User: The target is a response regulator receiver domain-containing protein from Algoriphagus, and the binder is an antibody Fv.

Target: MSDTKKILVGEDSSVIINLTKSVLAFENYQMKAARNGKQVLDMLDKEDFDLILMDISMPVMDGALCTQEIRKLEDEKKSKIPIIAISGNVHNYTMDELRKFGFDDFIQKPLDFDKVLATVKKHLN

Starting design: VH: EVQLQESGPGLVKPGGSLSLSCAASGFTFSDYWMSWVRQTPERGLEWVAYIRVSGETRYAPSTVKGRFTVSRDNAKNTLYLQMNSLTSEDTAVYYCAARPSQQPTVREYWGQGTLVTVSS VL: DIQMTQSPASLSASVGDRVTITCRASENVDNILAWYQQKPGKSPKLLVYNANTLEEGVPSRFSGSGSGTDFSLTISSLQPEDFATYYCQHGKGGPFTFGSGTKLEIK

The two are predicted to dock like this:
């Protein structure tokens, strides 16, 4: 019943998951975590989310492949969800390459918490 | 080597104003969110305000109710708290604290506190 | 405001004892809960954040647990330097309310 924004985080590091959860909580954003791209897809099938923070480098199914699969979903509410890339090697990609994967924005590691909050706010309706 | 030093103790009459400062050294000030926390024996620890590196602020709404303003000067590595319309209930030890705003830093720093007394 | 209820208010124990103190939130705070230690005349020191994650340099005899509304801090083998007051604090939205504290005295 609340307007609380719900964010799905695809990230395999428990340290980064916990830090991200704490940062998002400052703005009262609700968070759930998935540890690989398959888990991201499974959670999207079961629940609604307002935004995804997606680490590109994850085991099993990486974040770029996961994002491409999300953009193929027939449910437009889910296939058009804002997806923000997170990577320690974002400088290895052009913006055109990131957009071709289906990402709407990016955040480079190590995480700057003000940049995380600003980027999330920018893409939330 | 890390230091947070609040301004010296202050005595102020009810209805008065006081400005606190917190000087930081030994770390990169602009990488930290800063906060004020106060403490009394009766009420314990009470969060007052924080200010992000960006300058965005948040206040304890029921406690300060528009009377306090937090600010920071990143060039001077200094945190400020302007307190107006003080009452005896604002008497407390005031701490400044620094919380990391970037990974991998997780260490939190606190000053030693400064006493503010609001008394006639 | 989310109220934080700590118990007990004070506790006496011997060196080597296992000690547990508790904190209850009036609303769900997920796992966004911290524990602080404060020794007389000193400022608070962060021990645990996100309910169960130890701050760097904190001895492994400290552990935190819980989620939602019920949390605890455990010291598995009490040491003389653990004499202090312990506070919990939630970090979910504002205000970031502290508990009332638990004073731990060592016999």
């Amino acid at each position: 019943m609340s307007d609380t924004k719900k964010i799905l985080v695809g990230e395999d590091s428990s340290v980064i998951i916990n830090l991200t959860k704490s940062v998002l909580a400052f703005e009262n954003y609700q968070m759930k975590a998935a540890r690989n791209g398959k888990q991201v897809l499974d959670m999207l099938d079961k629940e609604d989310f307002d935004l995804i923070l997606m680490d590109i480098s994850m085991p099993v199914m990486d974040g770029a492949l996961c994002t491409q699969e999300i953009r193929k979903l027939e449910d437009e509410k889910k296939s058009k969800i804002p997806i923000i890339a997170i990577s320690g090697n974002v400088h290895n990609y052009t913006m055109d390459e990131l957009r071709k994967f289906g990402f709407d924005d990016f955040i480079q590691k190590p995480l700057d918490f003000d940049k995380v909050l600003a980027t999330v706010k920018k893409h939330l309706n | 080597e890390v230091q947070l030093q609040e301004s010296g103790p202050g005595l102020v009459k009810p209805g008065g104003s006081l400005s606190l400062s917190c000087a930081a050294s030994g770390f990169t000030f602009s990488d930290y969110w800063m906060s004020w926390v106060r403490q009394t024996p009766e009420r314990g620890l009470e969060w007052v305000a924080y200010i992000r590196v960006s300058g965005e602020t948040r206040y304890a709404p029921s406690t300060v109710k528009g009377r306090f303003t937090v600010s920071r000067d990143n060039a001077k590595n200094t945190l400020y708290l302007q307190m107006n319309s003080l009452t005896s209930e604002d008497t407390a030890v005031y701490y400044c604290a620094a919380r990391p705003s970037q990974q991998p830093t997780v260490r939190e720093y606190w000053g030693q506190g400064t006493l503010v007394t609001v008394s006639s | 405001d989310i109220q934080m209820t700590q118990s007990p208010a004070s506790l006496s124990a011997s060196v080597g004892d296992r000690v547990t103190i508790t904190c209850r939130a009036s609303e769900n705070v997920d796992n966004i809960l911290a524990w602080y230690q404060q020794k007389p005349g000193k400022s608070p020191k962060l021990l645990v954040y996100n309910a169960n994650t130890l701050e760097e340099g904190v001895p492994s005899r400290f552990s935190g647990s819980g989620s939602g509304t019920d949390f605890s801090l455990t010291i598995s083998s009490l040491q003389p330097e653990d004499f202090a007051t312990y506070y919990c604090q939630h970090g979910k939205g504002g205000p970031f309310t502290f508990g009332s504290g638990t004073k731990l005295e060592i016999k």

How does it sit?

Reply: All structures and effects here come from computation, not experiment. Numbering runs sequentially along each heavy (HC) and light (LC) chain.

HC W33 lies against target F26, F113, D114 and L117, while HC R52 forms salt bridges with target E27 and D114. HC S101 and Q103 make backbone hydrogen bonds to target F113 and L111. The LC meets the helix carrying target N18, K21 and A25.

User: HC R58 forms a salt bridge with target E27 and hydrogen-bonds to the backbone of target F26. Evaluate changing R to Y at position 58.

Reply: Predicted affinity increases, making this variant the running best. Tyrosine hydrogen-bonds to target E27 and packs against both it and F26. The ring's packing probably outweighs the lost salt bridge.

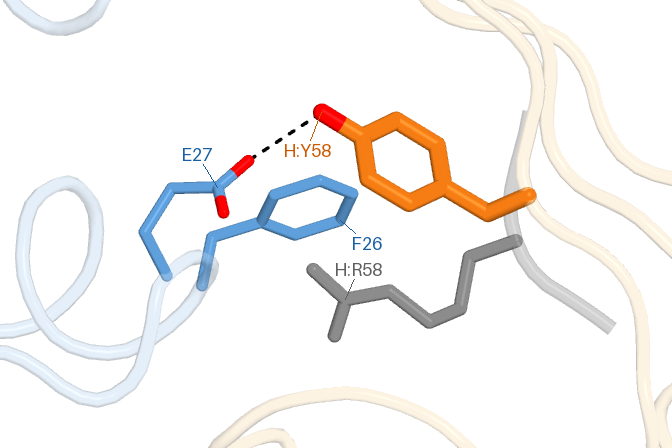
HC R to Y at position 58 with target F26 and E27, showing the old side chain in gray, the new in orange and the target in blue. In every panel, a dashed line is a polar contact in that particular model; some don't hold up in repeat predictions, and the text doesn't count them.

User: HC P100 only grazes target F113. I'm thinking about P to L at position 100. Worth it?

Reply: Probably not; binding is predicted to fall sharply, and the variant has no reliable pose. Proline restricts the backbone, so it may hold CDR-H3 in shape for its neighbours' hydrogen bonds.

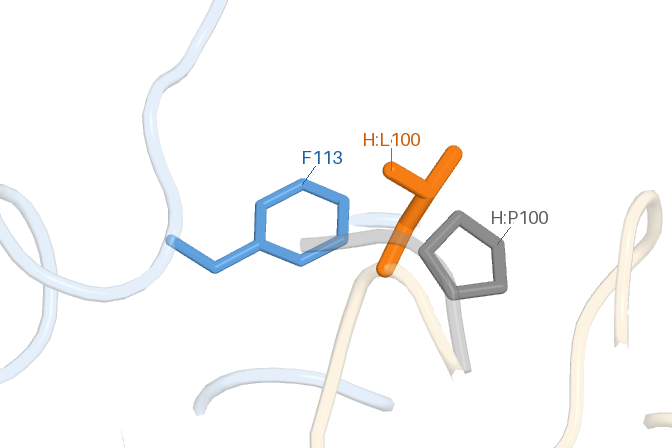
HC P to L at position 100, overlaid on the earlier pose, with target F113.

User: HC P104 has no stable contact with the target. Is binding lost with P to A at position 104?

Reply: No, a gain is predicted, and this becomes the running best. Alanine makes no lasting contact either, but HC Q102 gains a hydrogen bond to target D112 while HC T105 stops packing against target F113. Removing this proline may let the loop settle differently.

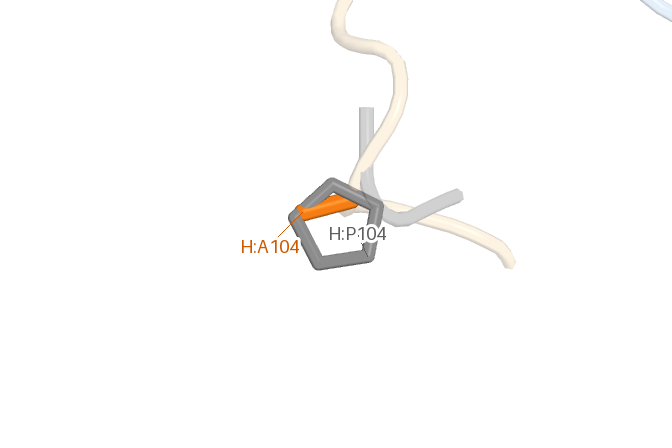
HC P to A at position 104, with no target residue close enough to draw.

User: LC I32 rests against target K21, S22 and A25. What does I to V at position 32 do to affinity?

Reply: There is no discernible predicted effect, so the running best stands. The shorter valine keeps target S22 and A25 but loses K21, and LC K92 now packs against target A25. These shifts may offset each other.

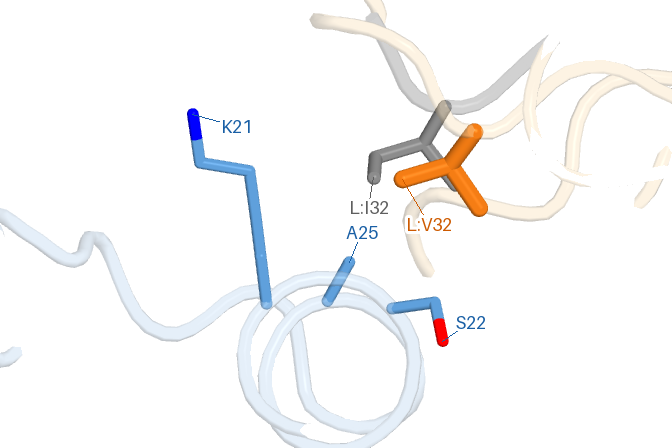
LC I to V at position 32, with target K21, S22 and A25.

User: LC N31 now just brushes target N18 and K21, and framework residue LC Y49 has no steady contact. Are N to G at position 31 and Y to T at position 49 worth making together?

Reply: Probably, yes. Binding is predicted to improve, and both enter the running best. Neither new residue holds a contact, but LC D30 trades packing against target K21 for a backbone-mediated hydrogen bond with it. Glycine may let CDR-L1 adjust, though neither change can be credited alone.

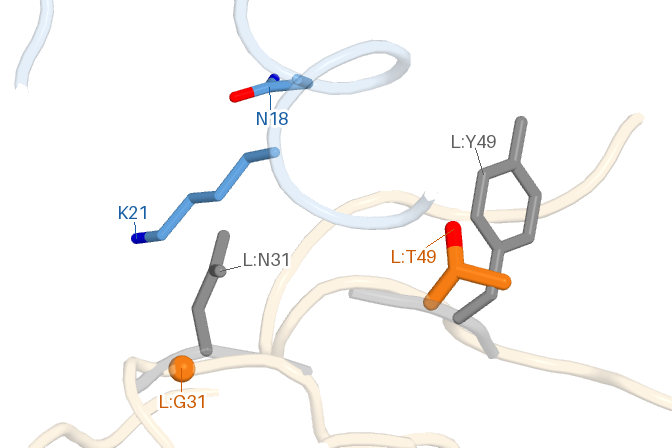
LC N to G at position 31 and Y to T at position 49, with target N18 and K21.

User: HC Y50 packs against target F26, and LC G93 shares a backbone hydrogen bond with target A25. Is binding lost with HC Y to R at position 50 plus LC G to V at position 93?

Reply: Yes, predicted binding declines steeply, and no dependable pose emerges. Arginine puts charge beside a hydrophobic ring, and valine may crowd a close backbone approach. Either or both could be responsible, and neither is kept.

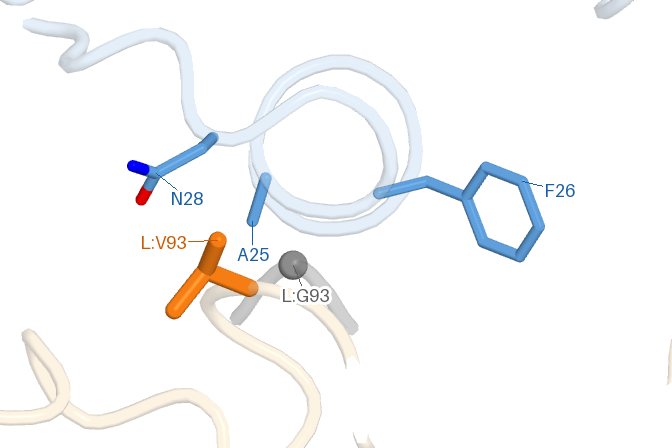
LC G to V at position 93, overlaid on the earlier pose, with target A25, F26 and N28.

User: HC S101 bonds backbone to backbone with target F113. Evaluate S to D at position 101.

Reply: Predicted affinity decreases greatly, leaving the pose uncertain, so serine stays. Aspartate would bring negative charge near target D112 and D114, making repulsion a plausible cause.

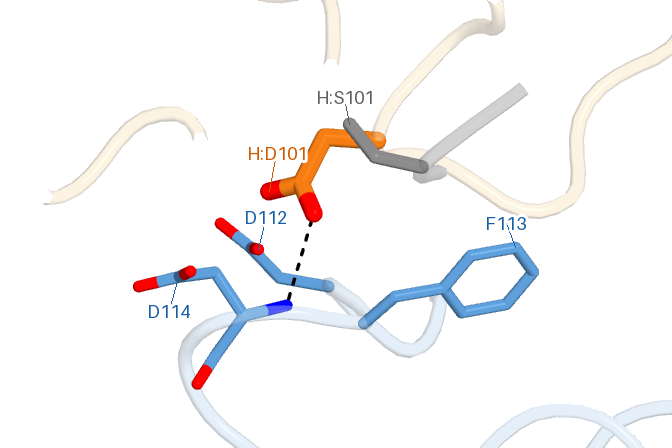
HC S to D at position 101, with target D112, F113 and D114.

User: HC S54 has a backbone-mediated hydrogen bond with target D114. Would S to G at position 54 be worthwhile?

Reply: Not for binding; little difference is expected, and it isn't adopted. The bond disappears, and HC V53 packs against target D114 in place of HC R52. With neighbours still engaging that aspartate, the serine seems dispensable.

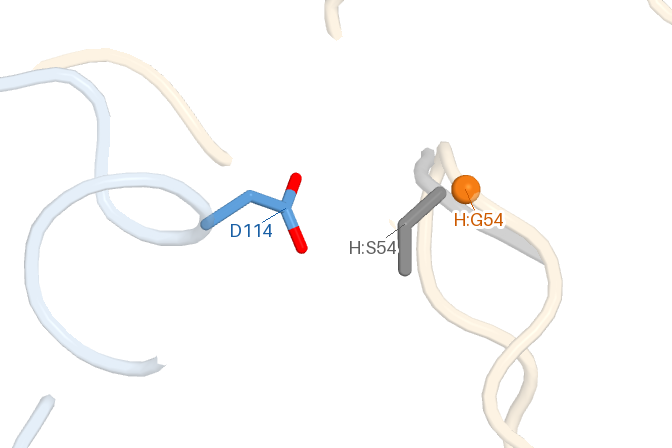
HC S to G at position 54, with target D114.

User: In the running best, LC I32 still touches target K21, S22 and A25. Is binding lost with I to V at position 32 now?

Reply: No, it is predicted to strengthen, and valine joins the running best. This time it keeps all three contacts, and LC N50 gains a hydrogen bond to the backbone of target N18. The intervening changes at LC positions 31 and 49 may let the smaller side chain sit better.

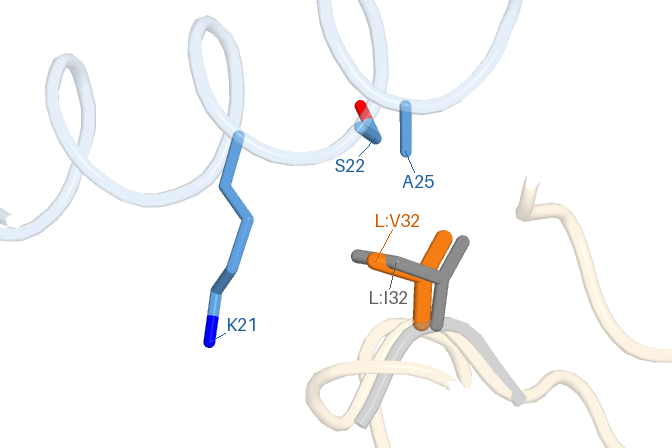
LC I to V at position 32, with target K21, S22 and A25.

User: HC P100 still has only a glancing contact with target F113. Evaluate P to K at position 100.

Reply: Predicted affinity decreases, so proline stays. Lysine hardly reaches target D112. HC V53 and S101 gain packing, but HC W33 loses its hold on target D114 and L117, and HC R52 ends up near the likewise positive target K121. Losing proline may disturb the wider interface.

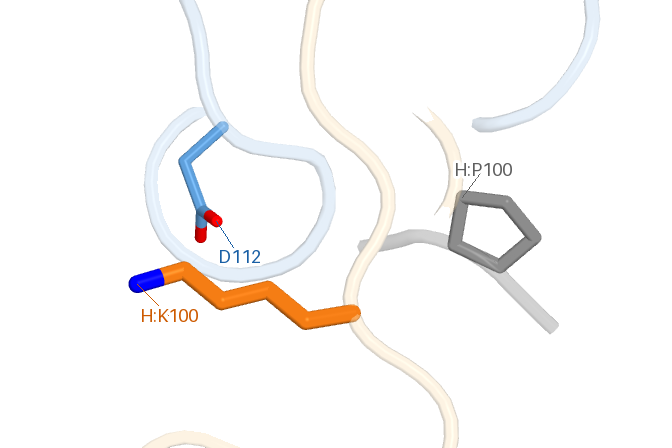
HC P to K at position 100, with target D112.

User: HC E56 sits near target E27, and both are negative. Is E to V at position 56 worth it?

Reply: Not for binding, which is expected to stay about level, so the running best holds. Valine removes the like-charge pairing but finds no stable contact. HC R99 packs against target F26, and hydrogen bonding to target D114 passes from HC V53 to S54. The repulsion probably costs little.

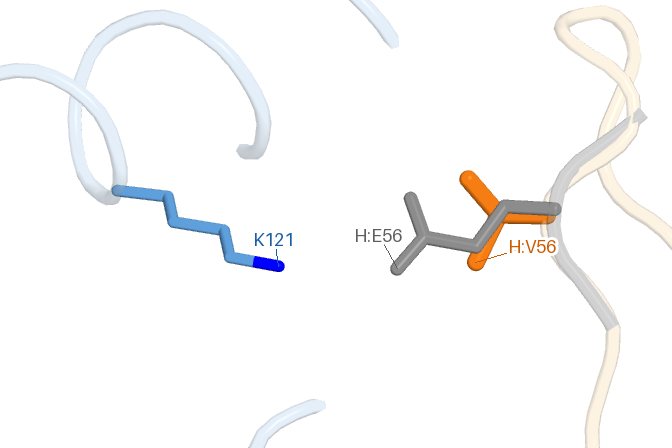
HC E to V at position 56, with target K121.

User: HC E56 remains near target E27, and LC G94 has no consistent contact. Is binding lost with HC E to V at position 56 plus LC G to N at position 94?

Reply: No, it is predicted to be preserved without clear gain, so neither is carried forward. The shifts seen with valine alone recur, and HC R99 also hydrogen-bonds to target S22. Asparagine only skims target N28, apparently adding little.

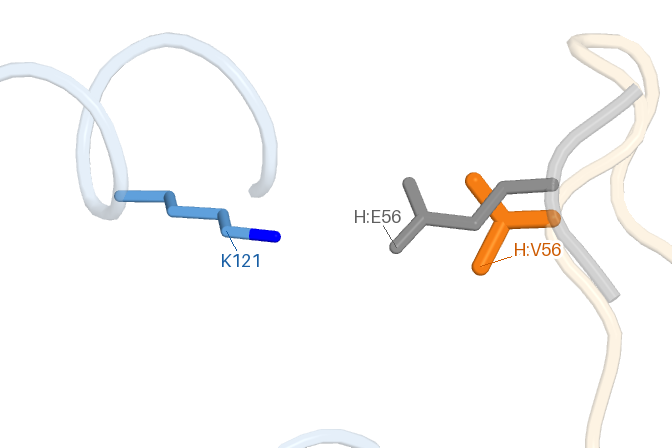
HC E to V at position 56, with target K121.

User: HC P100 lightly touches target F113. Evaluate P to L at position 100 on the present running best.

Reply: Predicted affinity decreases, though less than before, and the change is dropped. Leucine also just grazes target F113, although HC S101 gains packing there. The contacts don't explain the loss, but a role for proline in loop shape fits both leucine and lysine.

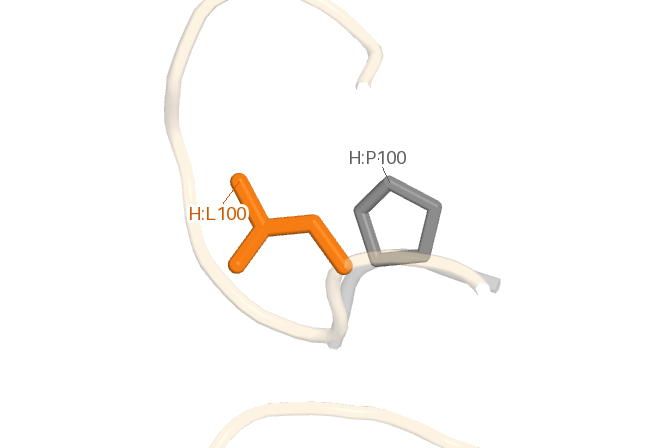
HC P to L at position 100, with no target residue close enough to draw.

User: LC N52 makes no steady contact. I'm considering N to D at position 52. Worth it?

Reply: Not for binding; no real effect is expected, and asparagine stays. Aspartate doesn't engage the target either, so its charge probably has little to act on.

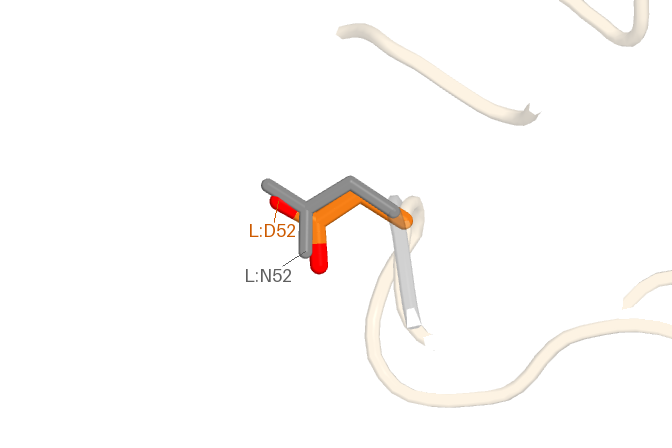
LC N to D at position 52, with no target residue close enough to draw.

User: Which design comes out best overall, and what does this target want?

Reply: The best combines HC Y58 and A104 with LC G31, V32 and T49. Its predicted binding is far better than the start's, with a confidently modelled interface.

Final design: VH: EVQLQESGPGLVKPGGSLSLSCAASGFTFSDYWMSWVRQTPERGLEWVAYIRVSGETYYAPSTVKGRFTVSRDNAKNTLYLQMNSLTSEDTAVYYCAARPSQQATVREYWGQGTLVTVSS VL: DIQMTQSPASLSASVGDRVTITCRASENVDGVLAWYQQKPGKSPKLLVTNANTLEEGVPSRFSGSGSGTDFSLTISSLQPEDFATYYCQHGKGGPFTFGSGTKLEIK

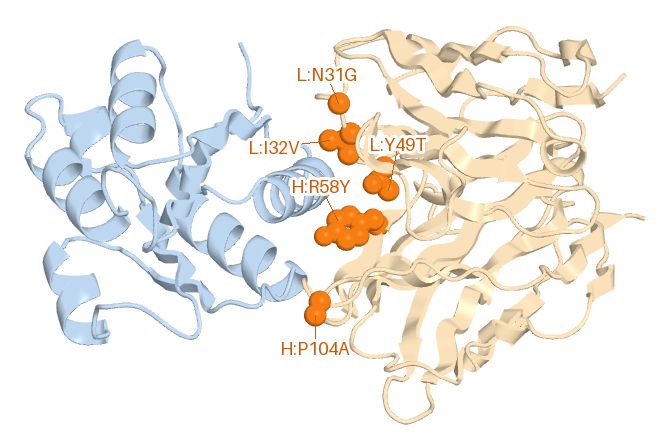
The final complex, with the target pale blue, the binder pale orange and side chains that differ from the start as orange spheres.

The predictions favor aromatic side chains around target F26: HC W33, Y50 and Y58, and LC F96. Target E27 and D114 pair with positive HC R52, supported by hydrogen bonds from HC Y58 and W33. Target L111 to F113 takes hydrogen bonds from uncharged polar HC S101, Q102 and Q103, with proline favored at HC position 100 and alanine at 104. Against the target helix, compact hydrophobic LC V32 is favored once LC G31 and T49 are present, while LC N50 and G93 bond to the target backbone.

They argue against leucine or lysine at HC position 100, aspartate at HC position 101, and HC R50 combined with LC V93. The changes tried at HC positions 54 and 56 and LC positions 52 and 94 offer no clear predicted gain.